A tryptophan on a β-strand is the most distinctive residue of this site on a bacterial acylphosphatase. Beside the strand runs a helix bearing a lysine, a leucine and two glutamates. The binder is a nanobody, numbered sequentially along its chain rather than by an antibody scheme, and the target is numbered likewise. All structures and outcomes here are computed, and none comes from an experiment.

Target: MDAQSTAEVRAHAFVHGRVQGVGFRNFVLQTARRLGLKGWARNRINGTVEVVAQGPKPAVEALLKALERGPALAYVTQVEVSWETPQPNEQTPFSLRATR

Starting nanobody: QVQLVESGGGSVQAGGSLRLSCVASGDTFSLKVMGWFRQAPGKEREGVAALTANGILKYYADSVKGRFTVSLDNAKNTVYLQMNSLKPEDTALYYCAADSRSPSLTVFFDRAEYWGQGTQVTVSA

Folding the sequences together gives this model.
């Protein structure tokens, strides 16, 4: 437990469902900044919301759990996650990126 | 108590597909995370894919994302691993695992509670 709380992890997630045009990216931004996470979120042209989050394992897990619910107007059908090697110069503070 | 039984392993050529099944029995309503690990000869066991019991949050190892899909059929108490575009490096003994204590993926991959016996997947060049 102690070693996990001091180490950073990096999650790369794609959120599926009715998740664009419903305030999802702002929901992620606010949640990630409250949790002290590095990274970014953006809409994808295929209709998903892409999220990269890096930081302490418990904080990253809290964000992933929040993605399952999303904001009130969203309907999340799937959150697809993979772990990546932490990046030493990852985006801070957590920010939004342009749609791709 | 939960028992897990894997099936669907076998030999296939690179580029092929296999679907693994894991049937859960016993107190299956208590399960919160289910998923798959693998262990190749001479390597440590690694997490491959997992999902939360509601089916919404799914995890994939970077080496398999885009190729493997984990899914759950609650009516059959069965978790599946669909493996497409198989590579020789996917050769391993694949284990089903589950946890009833926590919905956390990191807890699941660190110390999953229930384990199957494993099913061999062999991918030839």
């Amino acid at each position: 437990m102690d070693a996990q709380s001091t180490a950073e992890v990096r999650a790369h997630a794609f959120v599926h469902g009715r998740v664009q045009g419903v305030g999802f990216r702002n929901f992620v931004l606010q949640t990630a900044r409250r949790l002290g996470l590095k990274g970014w979120a953006r809409n994808r042209i295929n209709g998903t919301v892409e999220v990269v989050a890096q930081g302490p394992k418990p904080a990253v897990e809290a964000l992933l759990k929040a993605l399952e619910r999303g904001p009130a107007l969203a309907y999340v059908t799937q959150v697809e996650v993979s772990w990546e090697t932490p990046q030493p110069n990852e985006q801070t503070p957590f920010s939004l990126r342009a749609t791709r | 108590q939960v028992q897990l039984v894997e099936s669907g392993g076998g030999s296939v050529q690179a580029g092929g597909s296999l679907r693994l099944s894991c049937v859960a029995s016993g107190d299956t309503f208590s399960l919160k995370v289910m998923g798959w690990f693998r262990q190749a000869p001479g390597k440590e066991r690694e997490g491959v894919a997992a999902l939360t019991a509601n089916g919404i949050l799914k995890y994939y190892a970077d080496s398999v994302k885009g190729r493997f899909t984990v899914s759950l059929d609650n009516a059959k108490n069965t978790v599946y691993l669909q493996m497409n575009s198989l590579k020789p490096e996917d050769t391993a003994l694949y284990y089903c695992a589950a946890d009833s204590r926590s919905p956390s993926l990191t807890v699941f991959f660190d110390r999953a509670e229930y384990w199957g016996q494993g099913t061999q997947v062999t991918v030839s060049a």

The binder's CDR2 loop and adjoining framework pair backbone to backbone with target Val79 and Val81, while CDR3 reaches target Lys57, Glu61 and Trp83. Each variant is made from the current lead, initially the starting design, and compared with it. Edits always refer to the binder.

What follows from changing tyrosine 59 to aspartate and aspartate 110 to serine? The CDR2 tyrosine rests against target Ser82 and Trp83, and the CDR3 aspartate forms a salt bridge with target Lys57.

Result: The variant is a much poorer predicted binder, with no reliable placement. Losing either the aromatic packing or the charge pair could explain this.

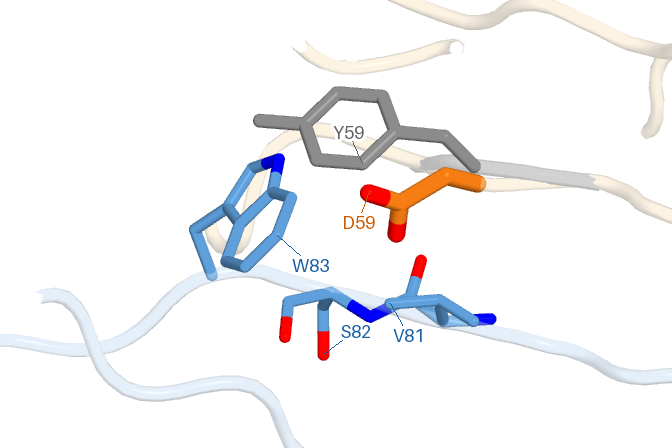
Tyrosine 59 to aspartate, overlaid on the earlier pose near target Val81, Ser82 and Trp83, with the old side chain gray, the new one orange and target residues blue. Here and below, any dashes link polar atoms that lie close in one sampled model; only those that persist from model to model count as bonds in the text.

How about aspartate 110 to tryptophan with arginine 111 to leucine? In CDR3, the aspartate pairs with target Lys57, while the arginine has no lasting target contact.

Result: Far weaker binding is expected, and the binding position is uncertain. Tryptophan cannot form the salt bridge, though the arginine edit may also contribute.

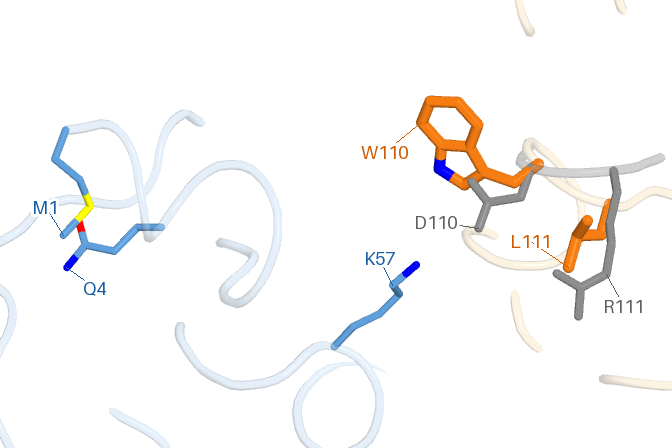
Aspartate 110 to tryptophan and arginine 111 to leucine, with target Met1, Gln4 and Lys57.

What does serine 104 to alanine do? This CDR3 serine hydrogen-bonds to target Glu61.

Result: This is a far better predicted binder and becomes the current lead. Alanine packs against the glutamate, and binder Leu105 gains contact with target Trp83. Giving up the hydroxyl may let the loop settle more closely.

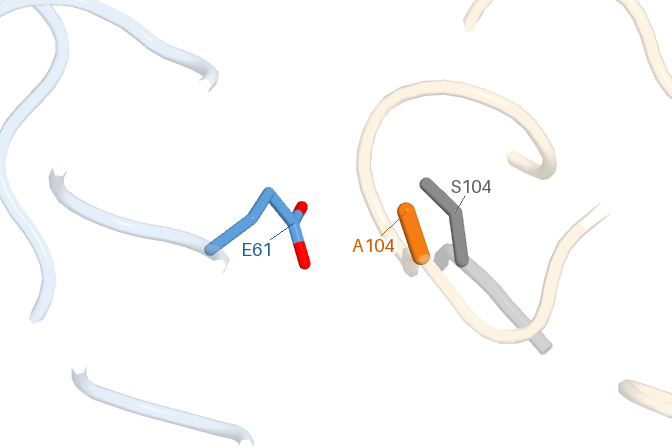
Serine 104 to alanine beside target Glu61.

How does leucine 57 to isoleucine fare? In the current lead, this CDR2 leucine lies against target Glu68, Val79 and Val81.

Result: It is expected to be a weaker binder. Isoleucine keeps target Glu68 and Val79 but misses Val81, probably because branching nearer the backbone changes its reach.

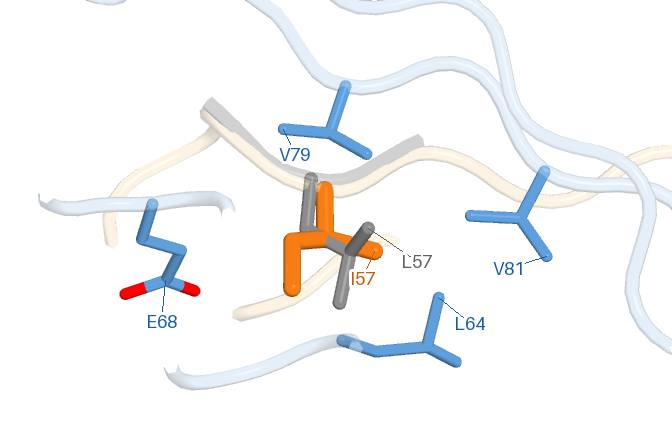
Leucine 57 to isoleucine among target Leu64, Glu68, Val79 and Val81.

What if CDR3 takes leucine 105 to valine and threonine 106 to serine? Both residues touch target Trp83 and bond to target Glu61 through their backbones. The threonine also hydrogen-bonds to that glutamate through its side chain and packs against it and target Lys57.

Result: Predicted binding is much poorer. Valine only grazes target Glu61, while serine retains the threonine's contacts apart from target Trp83. Both smaller side chains leave the tryptophan, suggesting that covering it matters.

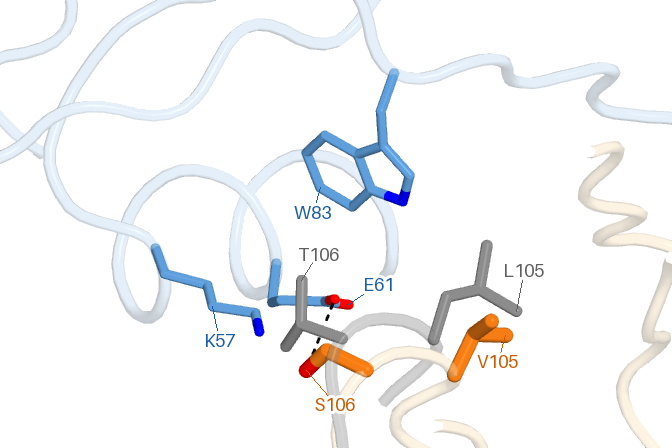
Leucine 105 to valine and threonine 106 to serine, with target Lys57, Glu61 and Trp83.

What comes of asparagine 54 to tyrosine plus tyrosine 59 to valine, both in CDR2? The asparagine hydrogen-bonds to target Glu68, and the tyrosine meets target Ser82 and Trp83.

Result: A much weaker binder is expected, and no dependable pose emerges. A compact hydrogen-bond donor and a broad ring disappear together, so their effects cannot be separated.

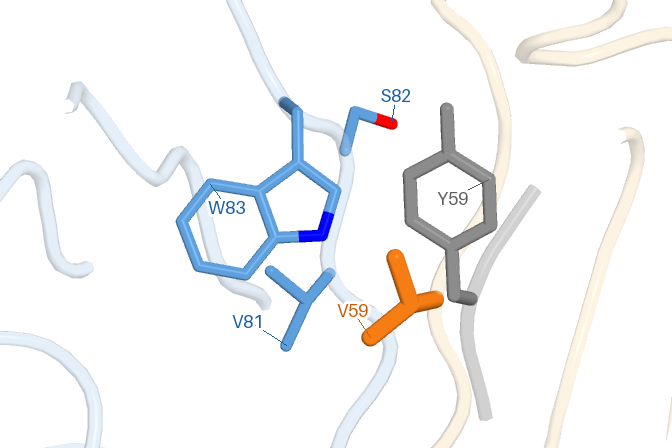
Tyrosine 59 to valine near target Val81, Ser82 and Trp83.

What is the effect of lysine 58 to threonine? This CDR2 lysine leans on target Gln78, and its backbone pairs with target Val79 and Val81.

Result: The variant is a far poorer predicted binder, without a settled position. Threonine generally suits strands and could make the same backbone bonds, so the contacts leave this unexplained.

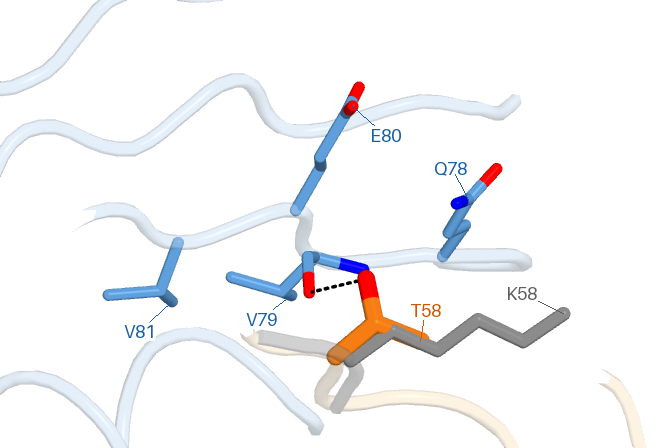
Lysine 58 to threonine along target Gln78, Val79, Glu80 and Val81.

How do isoleucine 56 to arginine and threonine 106 to serine fare together? The CDR2 isoleucine touches target Glu68 and Gln78 and pairs its backbone with target Val79. The threonine contacts target Lys57, Glu61 and Trp83.

Result: Binding is predicted to be far weaker, with no trustworthy pose. Flexible arginine may support the strand pairing poorly, but the serine, shared with an earlier poor variant, could also be responsible.

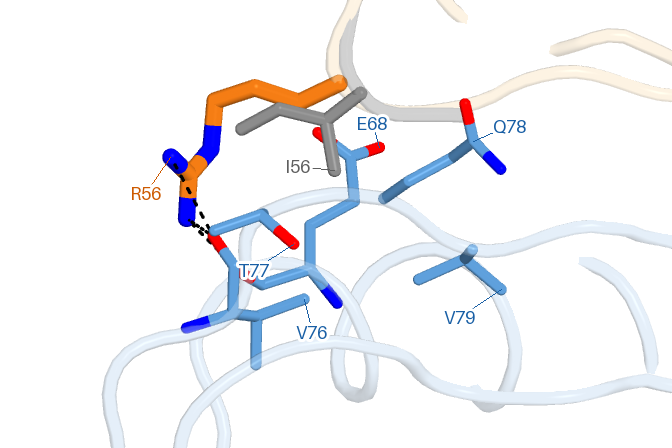
Isoleucine 56 to arginine near target Glu68 and Val76 through Val79.

What about leucine 57 to valine with lysine 58 to tyrosine? The leucine contacts target Glu68, Val79 and Val81, while the lysine touches target Gln78 and joins the strand pairing.

Result: This is a much poorer predicted binder that cannot be placed with confidence. Valine's shorter reach or tyrosine's bulk may disturb the paired strands.

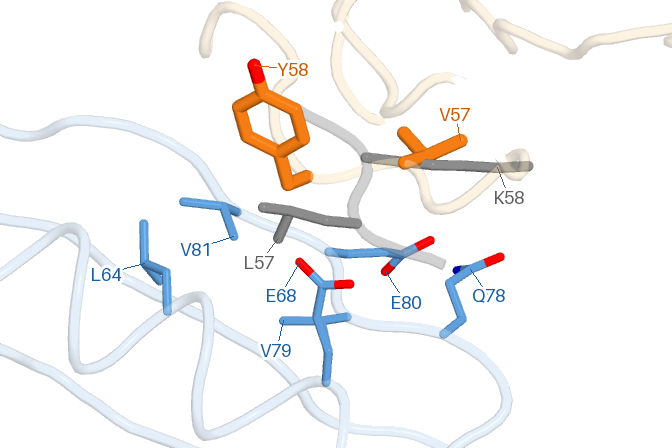
Leucine 57 to valine and lysine 58 to tyrosine, overlaid on the earlier pose near target Leu64, Glu68 and Gln78 through Val81.

What happens with glycine 55 to glutamine and lysine 58 to valine? The CDR2 glycine makes no regular target contact, whereas the lysine meets target Gln78, Val79 and Val81.

Result: The variant is expected to be a stronger binder and takes over as the current lead. Valine preserves the lysine's contacts, glutamine adds none, and binder Tyr60 gains a backbone hydrogen bond to target Ser82. Valine favors strands, but so does threonine, which fared badly here. Its nonpolar surface or the accompanying glutamine may make the difference.

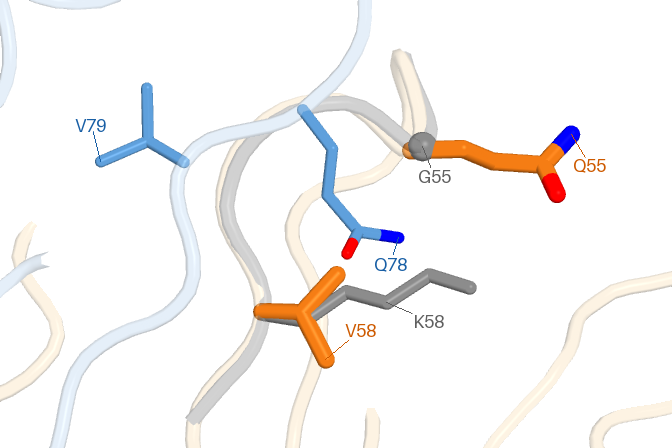
Glycine 55 to glutamine and lysine 58 to valine, with target Gln78 and Val79.

How does leucine 57 to proline compare? The leucine now nestles against target Val79 and Val81.

Result: Expected binding is far weaker, and the pose is unresolved. Proline probably distorts the paired backbone while also removing leucine's reach.

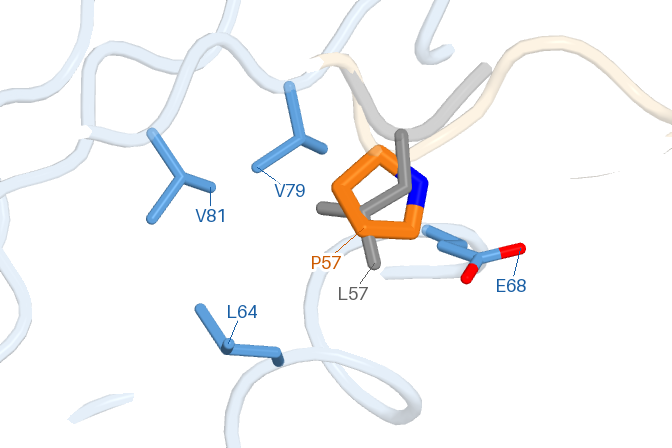
Leucine 57 to proline, overlaid on the earlier pose near target Leu64, Glu68, Val79 and Val81.

What does asparagine 54 to glycine change? The asparagine donates a hydrogen bond to target Glu68.

Result: It gives a much poorer predicted binder. Glycine holds no target contact, although binder Leu57 gains target Leu64. The lost bond, perhaps with added loop flexibility, is the likely cause.

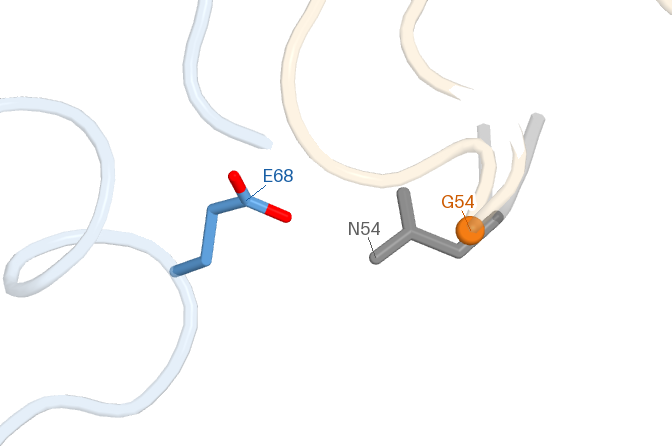
Asparagine 54 to glycine beside target Glu68.

What does leucine 57 to valine do alone? The leucine's partners are target Val79 and Val81.

Result: A far weaker binder is expected. Valine touches target Glu68 instead of those valines. Binder Val58 picks up target Glu80, but binder Tyr60 loses its bond to target Ser82. The shorter side chain seems unable to fill the space between helix and strand.

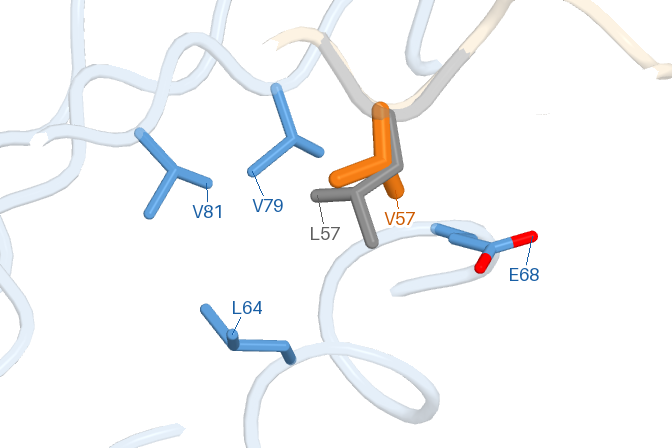
Leucine 57 to valine among target Leu64, Glu68, Val79 and Val81.

How does threonine 106 to aspartate turn out? The threonine hydrogen-bonds to target Glu61 and packs against it, Lys57 and Trp83.

Result: The variant is a far poorer predicted binder and has no convincing pose. Aspartate replaces a hydrogen-bond donor with a negative charge, which likely repels the glutamate.

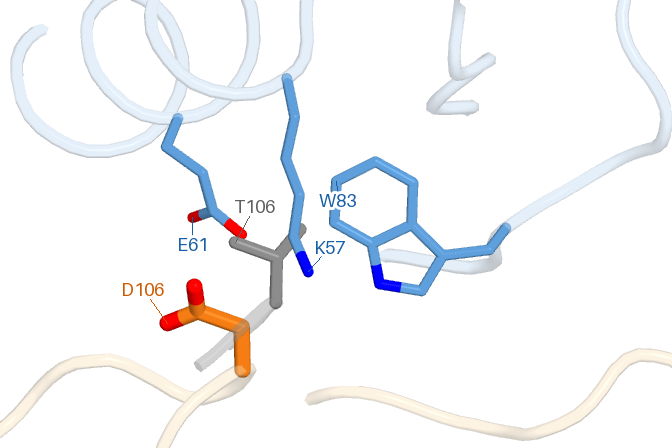
Threonine 106 to aspartate, with target Lys57, Glu61 and Trp83.

What about leucine 105 to isoleucine? The leucine lies on target Trp83, and its backbone bonds to target Glu61.

Result: Predicted binding is poorer. Isoleucine only brushes those residues. Binder Tyr59 gains target Val81, but binder Ala104 loses its packing on target Glu61 and binder Tyr60 its bond to target Ser82. As with valine here, branching near the backbone seems to fit badly.

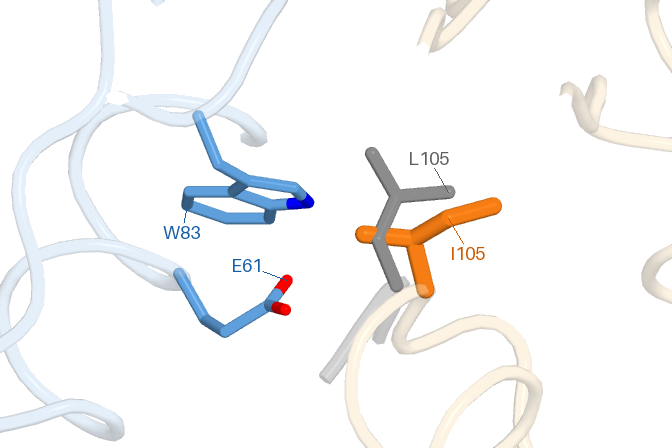
Leucine 105 to isoleucine near target Glu61 and Trp83.

What follows from isoleucine 56 to valine with phenylalanine 109 to alanine? The isoleucine contacts target Glu68, Gln78 and the Val79 backbone, while the CDR3 phenylalanine just skims target Trp83.

Result: The variant is expected to be a weaker binder. Valine loses only target Gln78, and alanine still skims the tryptophan. Backbone bonds vanish from binder Leu105 and Thr106 to target Glu61, and from binder Tyr60 to target Ser82. The phenylalanine may brace CDR3, though neither edit is isolated.

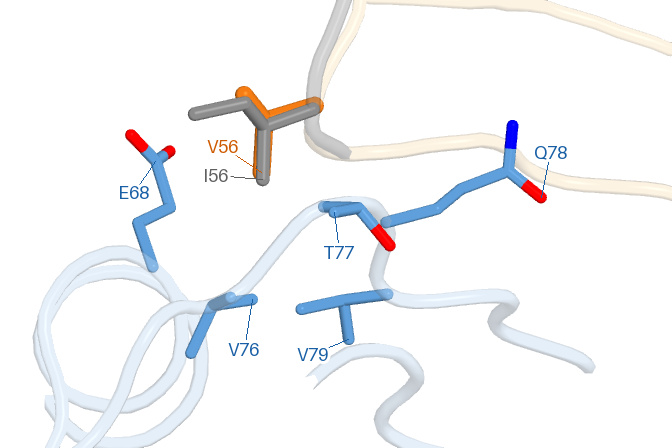
Isoleucine 56 to valine near target Glu68 and Val76 through Val79.

How do asparagine 54 to tyrosine and leucine 57 to tyrosine combine? The asparagine bonds to target Glu68, and the leucine meets target Val79 and Val81.

Result: They yield a much poorer predicted binder whose placement is doubtful. The large rings may crowd the target helix.

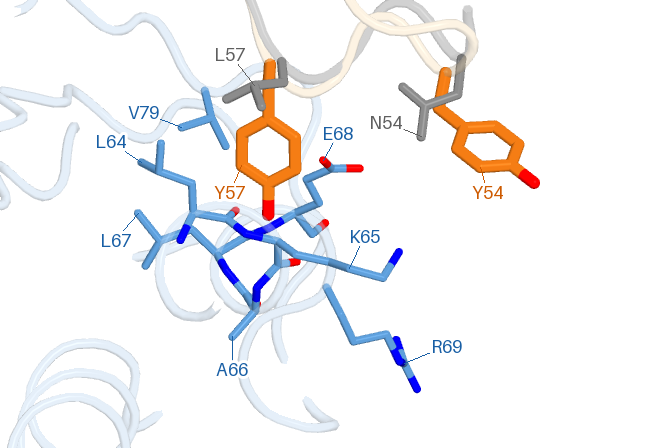
Asparagine 54 to tyrosine and leucine 57 to tyrosine, overlaid on the earlier pose near target Leu64 through Arg69 and Val79.

What comes of valine 33 to isoleucine and aspartate 110 to glutamate? The CDR1 valine has no persistent target contact, and the aspartate pairs with target Lys57.

Result: This better predicted binder becomes the current lead. Isoleucine makes no steady contact either, and glutamate keeps the salt bridge. Binder Tyr59 and Leu105 gain target Val81 and binder Val58 gains target Glu80, while binder Leu57 loses target Val79. A longer acid or fuller internal packing might improve the seating.

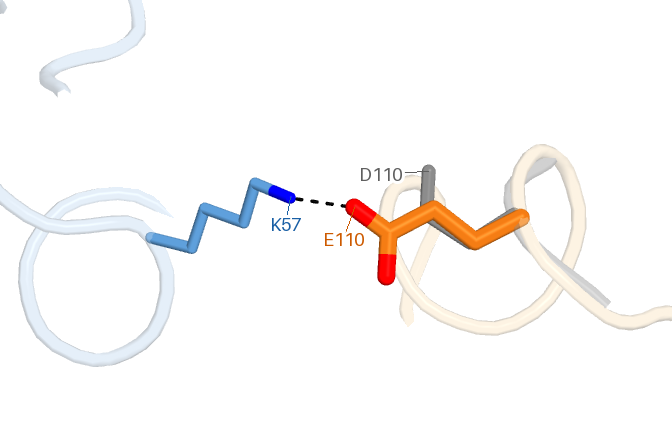
Aspartate 110 to glutamate beside target Lys57.

How does leucine 57 to arginine fare? The leucine now sits against target Leu64, Glu68 and Val81.

Result: It is expected to be a much weaker binder. Arginine forms salt bridges with target Glu61 and Glu68 and packs on target Leu64, Glu68 and Val79, but loses Val81. The bridges probably fail to repay the cost of putting a charge in this largely nonpolar space.

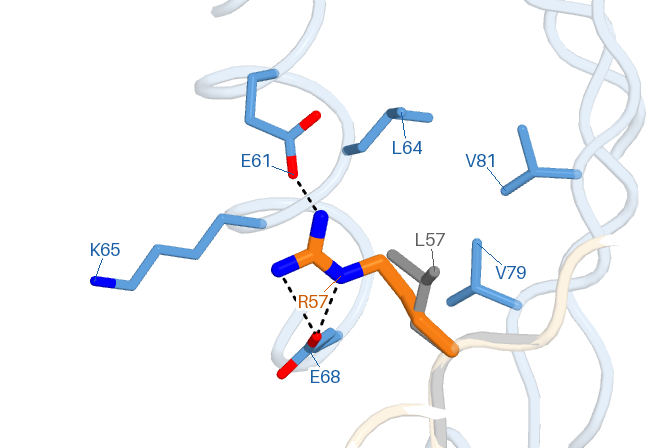
Leucine 57 to arginine among target Glu61, Leu64, Lys65, Glu68, Val79 and Val81.

The best design overall carries valine 33 to isoleucine, glycine 55 to glutamine, lysine 58 to valine, serine 104 to alanine and aspartate 110 to glutamate. It is a far better predicted binder than the start, and its interface is modelled with confidence.

Final nanobody: QVQLVESGGGSVQAGGSLRLSCVASGDTFSLKIMGWFRQAPGKEREGVAALTANQILVYYADSVKGRFTVSLDNAKNTVYLQMNSLKPEDTALYYCAADSRSPALTVFFERAEYWGQGTQVTVSA

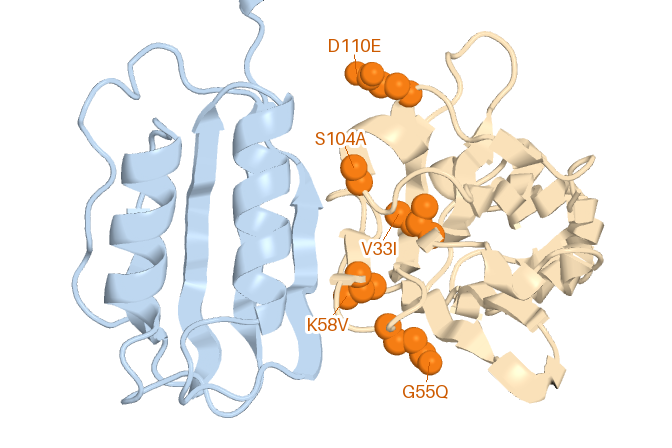
The final complex, with the target pale blue, the binder pale orange and side chains that differ from the start as orange spheres.

Against this target, the predictions favor a binder strand that pairs with target Val79 and Val81, carrying Ile56, Leu57, Val58 and Tyr59, with framework Tyr60 and Lys65 bonding to target Ser82. Binder position 57 needs leucine's shape to reach target Leu64 and Val81, and position 54 suits a compact donor for target Glu68. In CDR3, they favor small, nonpolar Ala104 against target Glu61, Leu105 and Thr106 bonding to that glutamate and covering target Trp83, and an acid at 110 facing target Lys57. The evidence for binder positions 33, 55, 56, 59 and 110, and for valine at 58, comes only from paired edits.

The predictions argue against glycine at binder position 54, threonine at 58, branching near the backbone at 57 or 105, proline or positive charge at 57, and negative charge at 106.